User: The target is Baseplate protein: MAVKTRAHRVSRALDFYKKNTIYFSIGRTTPWEDENNPPRTEDTTPLEEMIGMRKADRVLLVTPYDGSDVPEGTEIIEFVENSFWKVVPEQDALKEYARYVYIETTINPSDLPLGSYRQVGVHSGVVRKEGVSAGKFNLLPDEIEDTGMLELIDNREKNLRGESTRLLLNFIIKF

The starting minibinder is: GKRLKLPKANTEEELIRAFKEKARKKGYKNIEVVKIYPKSDNTYNIIMKDFDSGRKYVYTVEVEQ

A model of the two together, with the target as the first chain:
């Protein structure tokens, strides 16, 4: 039985970490058949009724933090209550077995159209249409040439973005 | 890095207070102690949140006997 090595898992995390084309997406205003039980699927079907995309603000190599000694001032990510992760410099990735990538973005009220959404996606390899400003990190569907590879899909109960809502989206991806 | 030295603290509350004072002297204006990991009899690894940056960091402290 073949077994993936630690180096293999870290290499996959590094490959994702080094991408400069990671975006979050939100979409789907159509209600689920059962609003209290959105489907869970590994299907690679594109995000439905896409509202738009926002480039990841942070993409960090991380590994679980157990309270061990670390260099002074090492950054910690709290992801889900009482789950702590240390940020690992790229050169230490194999040594620390950094097989996880933390990704984060914040969508301000004016960044994308307001209203309800039910899906969050994470995409790699996103290509912007010609003429879209390099500094424009919020993309409407008609500004996107290629939505890339759908890496994660999170089907949620109905959420509402209003004028006073700042939406924090974050995930930790295990490789 | 060298461990931060703190005055004697007999309770968790005293430890947190001493740590906050030391952090203030290092230039942090407003922080919260998020988690304390005991390491040895008088040594702890502390996660602090810095409200100015919104980020969390680890510091190792040694409490005076």

Every binding outcome and structure here comes from a model rather than a measurement.

What does Y59->F, in the binder's fourth strand, do to the predicted strength of the complex?

Expert: It strengthens it, so this design becomes the template. Y59 rests against target E72 and G73, whereas F59, lacking the hydroxyl, has no lasting contact. Binder V58 loses backbone hydrogen bonds to target G73 and T74, while G1 and K2 reach target V70 and E72. These shifts don't clearly explain the gain.

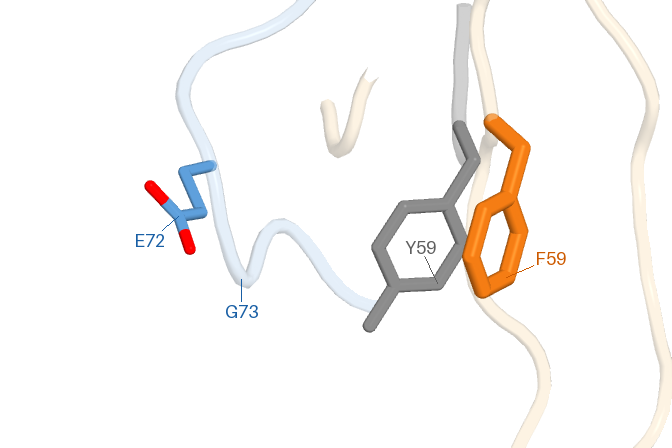
Y59->F near target E72 and G73, with the old side chain gray, the new one orange and target residues blue. Dashes in these pictures mark polar contacts in a single prediction; the text counts only contacts that most of the models share.

User: Are Y37->F, I47->V and K56->L, in the second, third and fourth strands, neutral together?

Expert: No, they are predicted to be detrimental. F37 keeps the contacts with target Y65, D66 and G67, but the shorter V47 only grazes target Y65, I76 and F84, and L56 trades target E78 for F84. Thinner packing or the lost charge could be responsible.

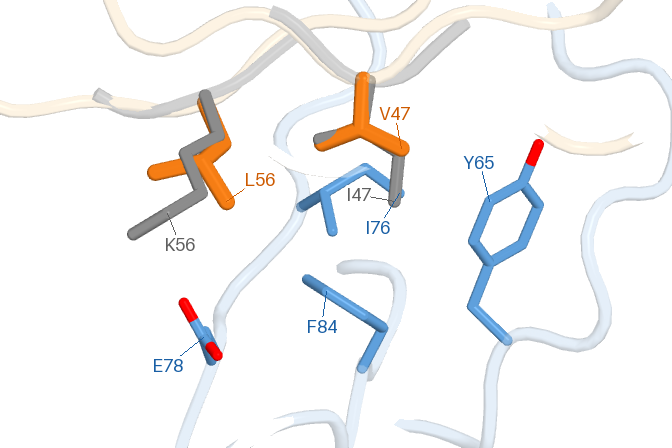
K56->L and I47->V with target Y65, I76, E78 and F84.

User: Which way does predicted affinity move with K35->L, in the second strand, plus I47->L and V58->S?

Expert: Sharply downward, and the binder has no reliable placement. In the template, these positions cover target F84, Y65, V70 and I76. A polar serine may suit that largely hydrophobic surface poorly, though any of the replacements could contribute.

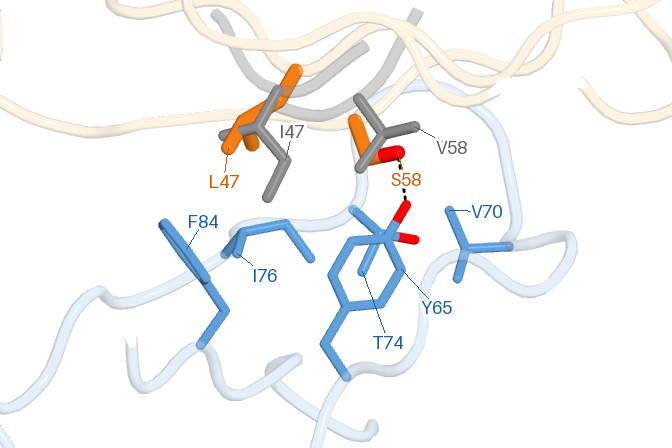
V58->S and I47->L with target Y65, V70, I76 and F84.

User: Verdict on the loop replacement D41->K with K56->L?

Expert: Detrimental, the model says. Position 41 stays clear of the target either way. L56 again leaves target E78 for F84, and also loses the backbone hydrogen bond to target I76, making it the likelier cause.

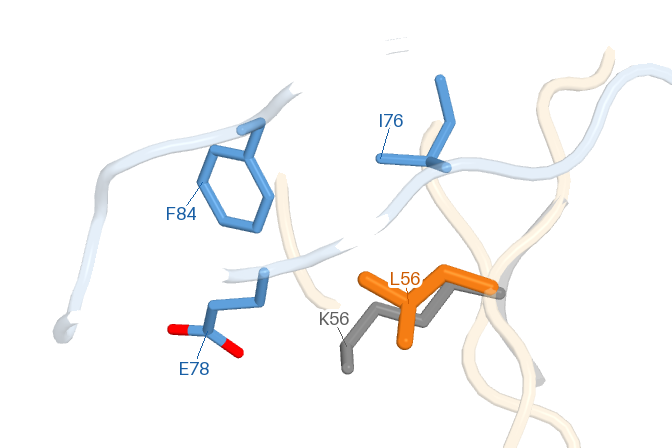
K56->L with target I76, E78 and F84.

User: Does a design with Y37->F plus R55->K and T60->A, both in the fourth strand, bind more tightly than the template?

Expert: No, about as tightly in the prediction, so the template stays. F37 keeps its contacts. K55 still lies against target E75, without the salt bridge, and remains near the like charge of target R58. A60 gives up only a glancing contact with target D69.

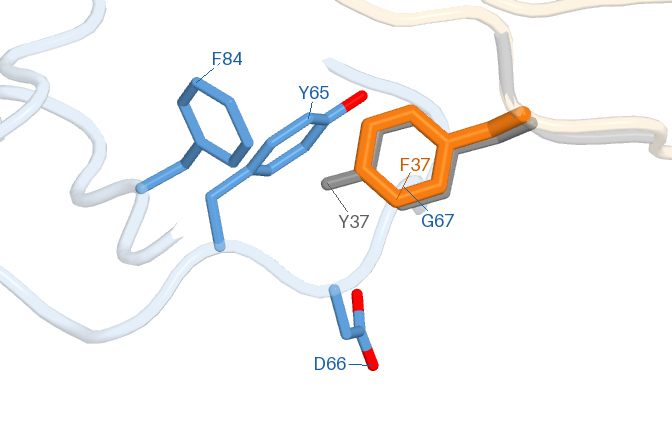
Y37->F with target Y65, D66, G67 and F84.

User: What do K39->Q, in a loop, and T60->I do to the complex?

Expert: Nothing notable to its computed strength, and neither is kept. Position 39 swaps a salt bridge with target D69 for a hydrogen bond to the backbone of target G67, while the larger I60 settles against D69. Gains and losses may cancel.

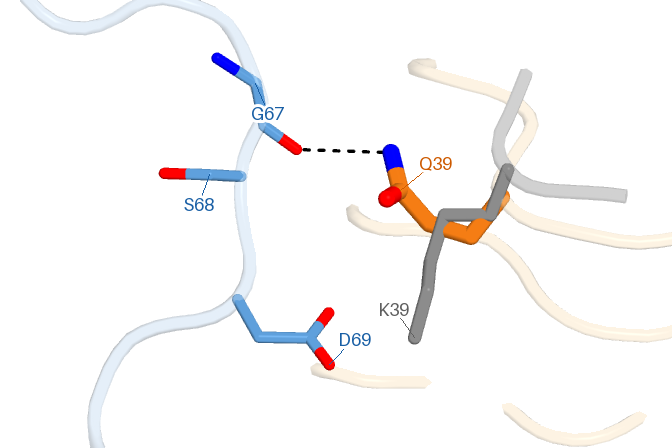
K39->Q with target G67, S68 and D69.

User: Is the pair Y37->F and K56->L neutral for binding?

Expert: No, it is predicted to be detrimental. F37 sits as the tyrosine does, while L56 loses target E78 and the backbone bond to target I76. Binder I47 also slips off I76. Suspicion again falls on position 56.

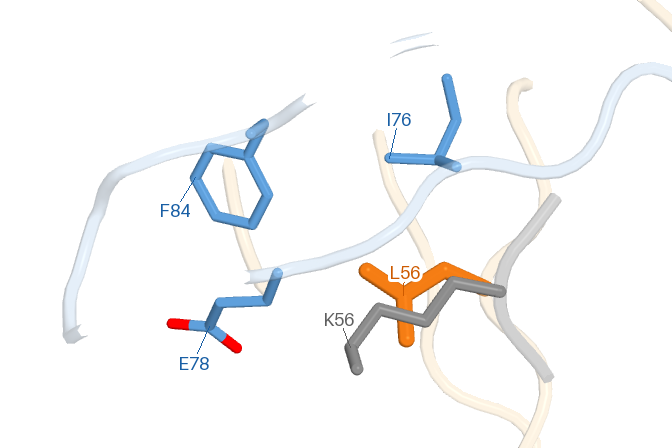
K56->L with target I76, E78 and F84.

User: Where does affinity go with Y37->R, I47->M and K56->M?

Expert: Downward, as modelled. R37 leaves the target's Y65–G67 loop for F84, M47 loses target I76, and M56 keeps its backbone bond but loses target E78. A new salt bridge from K26, in the binder's helix, to target E72 apparently cannot compensate.

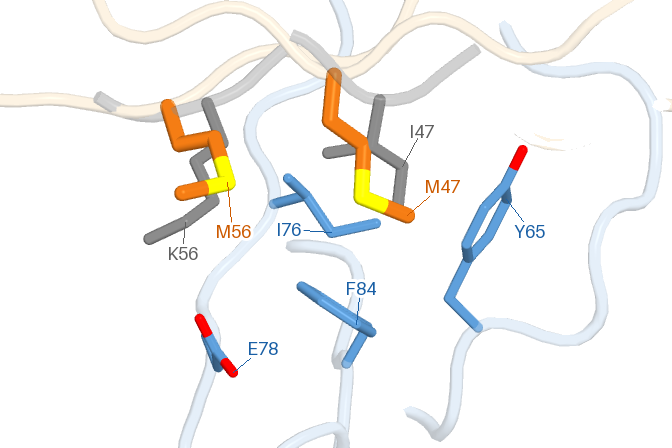
K56->M and I47->M with target Y65, I76, E78 and F84.

User: Verdict on K39->Q with K56->L?

Expert: Detrimental in the prediction. Q39 again trades target D69 for the G67 backbone. L56 retains the backbone bond to target I76 but leaves E78. Since binding suffers even with that bond intact, I infer that a positive charge near the acidic E78 matters.

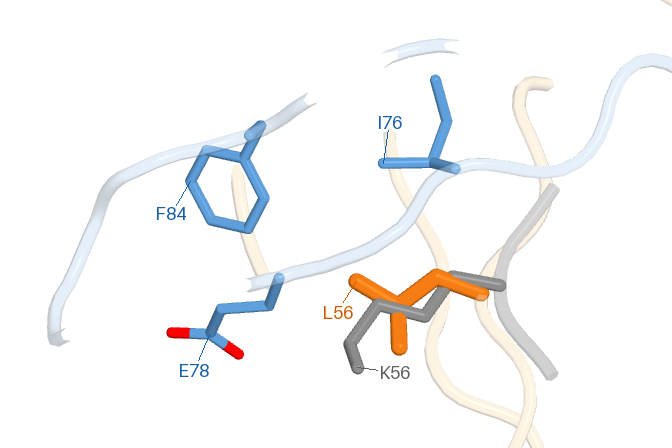
K56->L with target I76, E78 and F84.

User: With G1->V at the N-terminus and I47->R, is binding tighter than the template's?

Expert: No, it is predicted to be far weaker, with no dependable binding arrangement. In the template, G1 makes a backbone hydrogen bond to target V70, and I47 nestles among target Y65, I76 and F84. Burying a charge there is plausibly costly, although V1 may contribute.

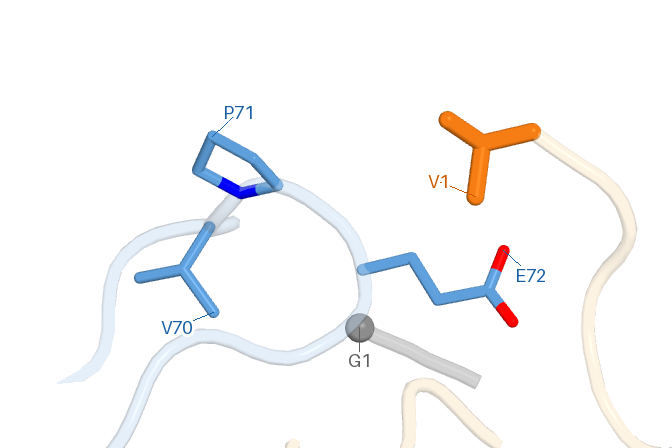
G1->V, laid onto the template's pose, with target V70, P71 and E72.

User: What do K35->Q, R55->M and T60->V do to the strength of the complex?

Expert: The model has them weakening it greatly. Q35 still touches target F84, and V60 loses only a faint contact with target D69. M55 escapes the like charge of target R58 but forfeits the salt bridge to target E75, which binder Y57 also leaves. Removing two positive charges beside this acidic stretch may be the problem.

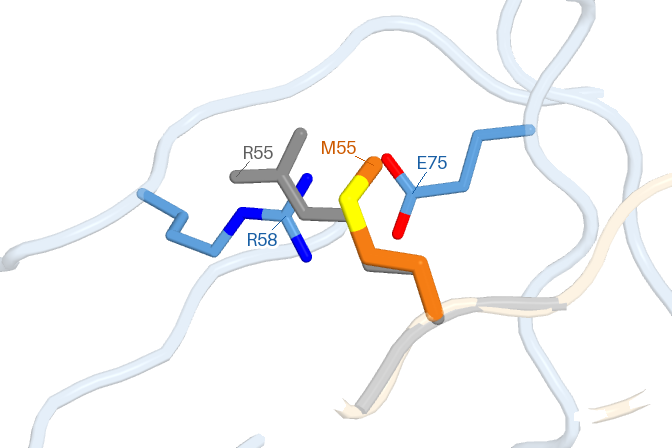
R55->M with target R58 and E75.

User: Are K22->A in the helix, N45->A in the third strand and V58->A a neutral set?

Expert: No, they are predicted to be beneficial, and this design becomes the template. Position 22 stays off the target. A45 rests on target G67, replacing hydrogen bonds to G67, S68 and D69. A58 loses target V70, keeps Y65 and I76, and restores the backbone bonds to G73 and T74. Binder R3 and K26 gain salt bridges to target D69 and E72. Smaller side chains may let the strands draw closer, but no single replacement can be credited.

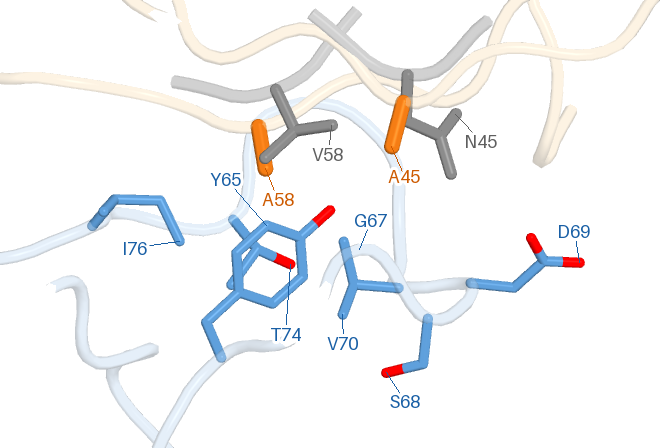
V58->A and N45->A with target Y65, G67, S68, D69, V70, T74 and I76.

User: Which way does affinity move with Y37->F alone?

Expert: In the prediction it stays put, and so does the template. Either ring lies against target Y65, D66 and G67, so the hydroxyl appears dispensable.

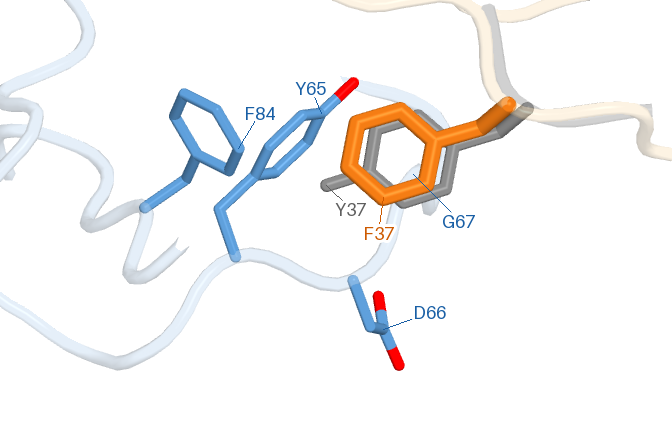
Y37->F with target Y65, D66, G67 and F84.

User: Verdict on K56->R?

Expert: Predicted neutral, and it isn't kept. Like the lysine in this template, arginine forms a salt bridge with target E78, lies against I76 and keeps the backbone bond. That supports the idea that charge is what leucine and methionine lack.

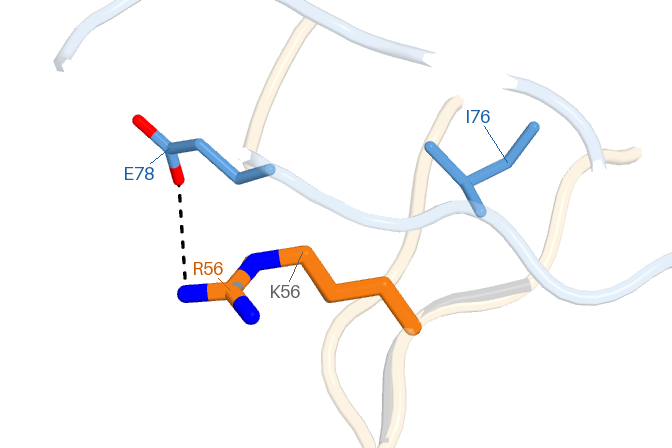
K56->R with target I76 and E78.

User: Does a design with K35->F, Y37->N and R55->I bind more tightly than the template?

Expert: No, far less tightly, according to the model. F35 still meets target F84 and I55 still meets target E75, but both are uncharged, and the small N37 loses hold of the target's Y65–G67 loop. Binder V34 and Y57 also lose F84 and E75, respectively. The ring and the charges may all matter.

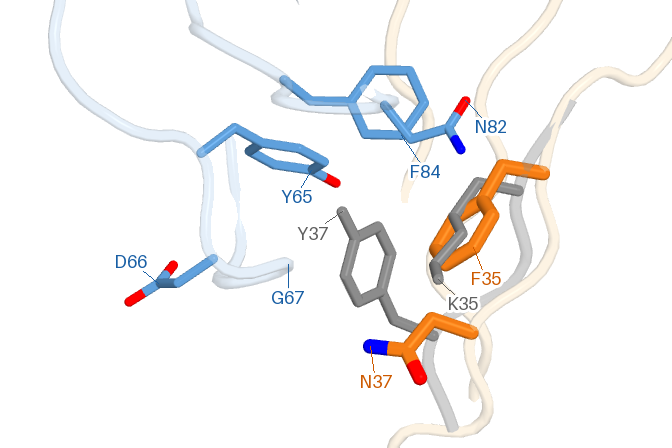
Y37->N and K35->F with target Y65, D66, G67 and F84.

User: What do R3->S in the N-terminal loop, V34->T in the second strand and Y37->F do to the complex?

Expert: They weaken it in the prediction. S3 cannot form the salt bridge to target D69, and the more polar T34 leaves target F84. F37 keeps its contacts and adds F84. Since Y37->F is neutral alone, the other replacements are the likely causes.

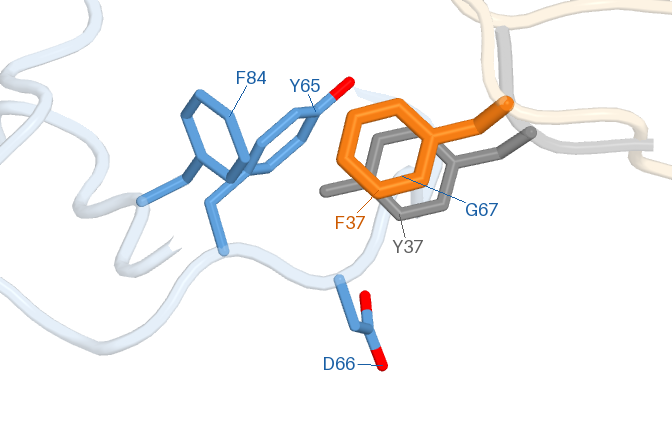
Y37->F with target Y65, D66, G67 and F84.

User: Are K39->Q and T60->I neutral on the current template?

Expert: No, here they are predicted to be beneficial, and both are kept. Q39 retains the hydrogen bond to the target G67 backbone and replaces the salt bridge to D69 with a hydrogen bond. I60 sits against target D69 and V70, which threonine only brushes, while binder R3 loses its salt bridge. The pair is neutral on the earlier template, so the alanines may help it fit.

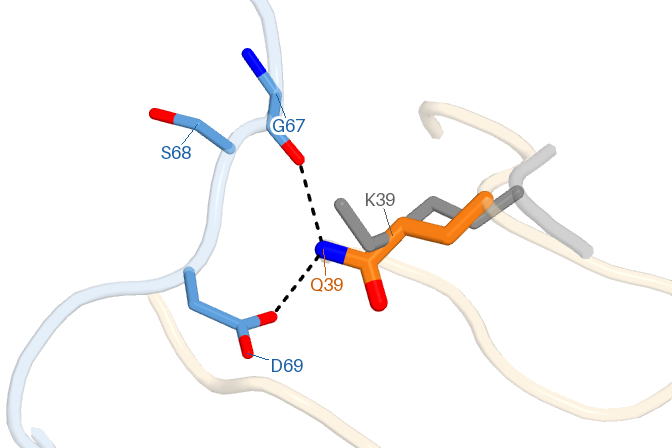
K39->Q with target G67, S68 and D69.

User: Which design is best overall?

Expert: That last one, carrying K22->A, K39->Q, N45->A, V58->A, Y59->F and T60->I. It is predicted to bind far better than the start, with a confidently modelled interface.

Its sequence is: GKRLKLPKANTEEELIRAFKEAARKKGYKNIEVVKIYPQSDNTYAIIMKDFDSGRKYAFIVEVEQ

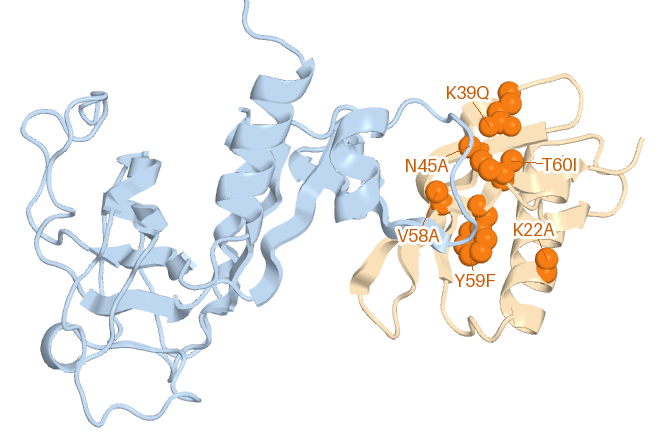
The final complex, with the target pale blue, the binder pale orange and side chains that differ from the start as orange spheres.

User: What does this target want from a binder?

Expert: The predictions favor a strand that pairs with the backbone of target G73, T74 and I76 through binder positions 56 and 58. Beside it, they favor isoleucine at binder 47 against target Y65, I76 and F84, valine at 34 against F84, and tyrosine or phenylalanine at 37 over the target's Y65–G67 loop.

They also favor positive side chains along the target's acidic edge: lysine or arginine at binder 56 for E78 and at 55 for E75, with K26 meeting E72. Phenylalanine is preferred to tyrosine at binder 59. Alanines at 45 and 58, and Q39 with I60 near target D69, are supported only in combination.

The clearest thing to avoid is an uncharged side chain at binder 56. Replacing K35 or I47, removing the charge at 55 or the ring at 37, and putting polar residues at 34 or 58 also accompany weaker predicted binding, though always alongside other replacements.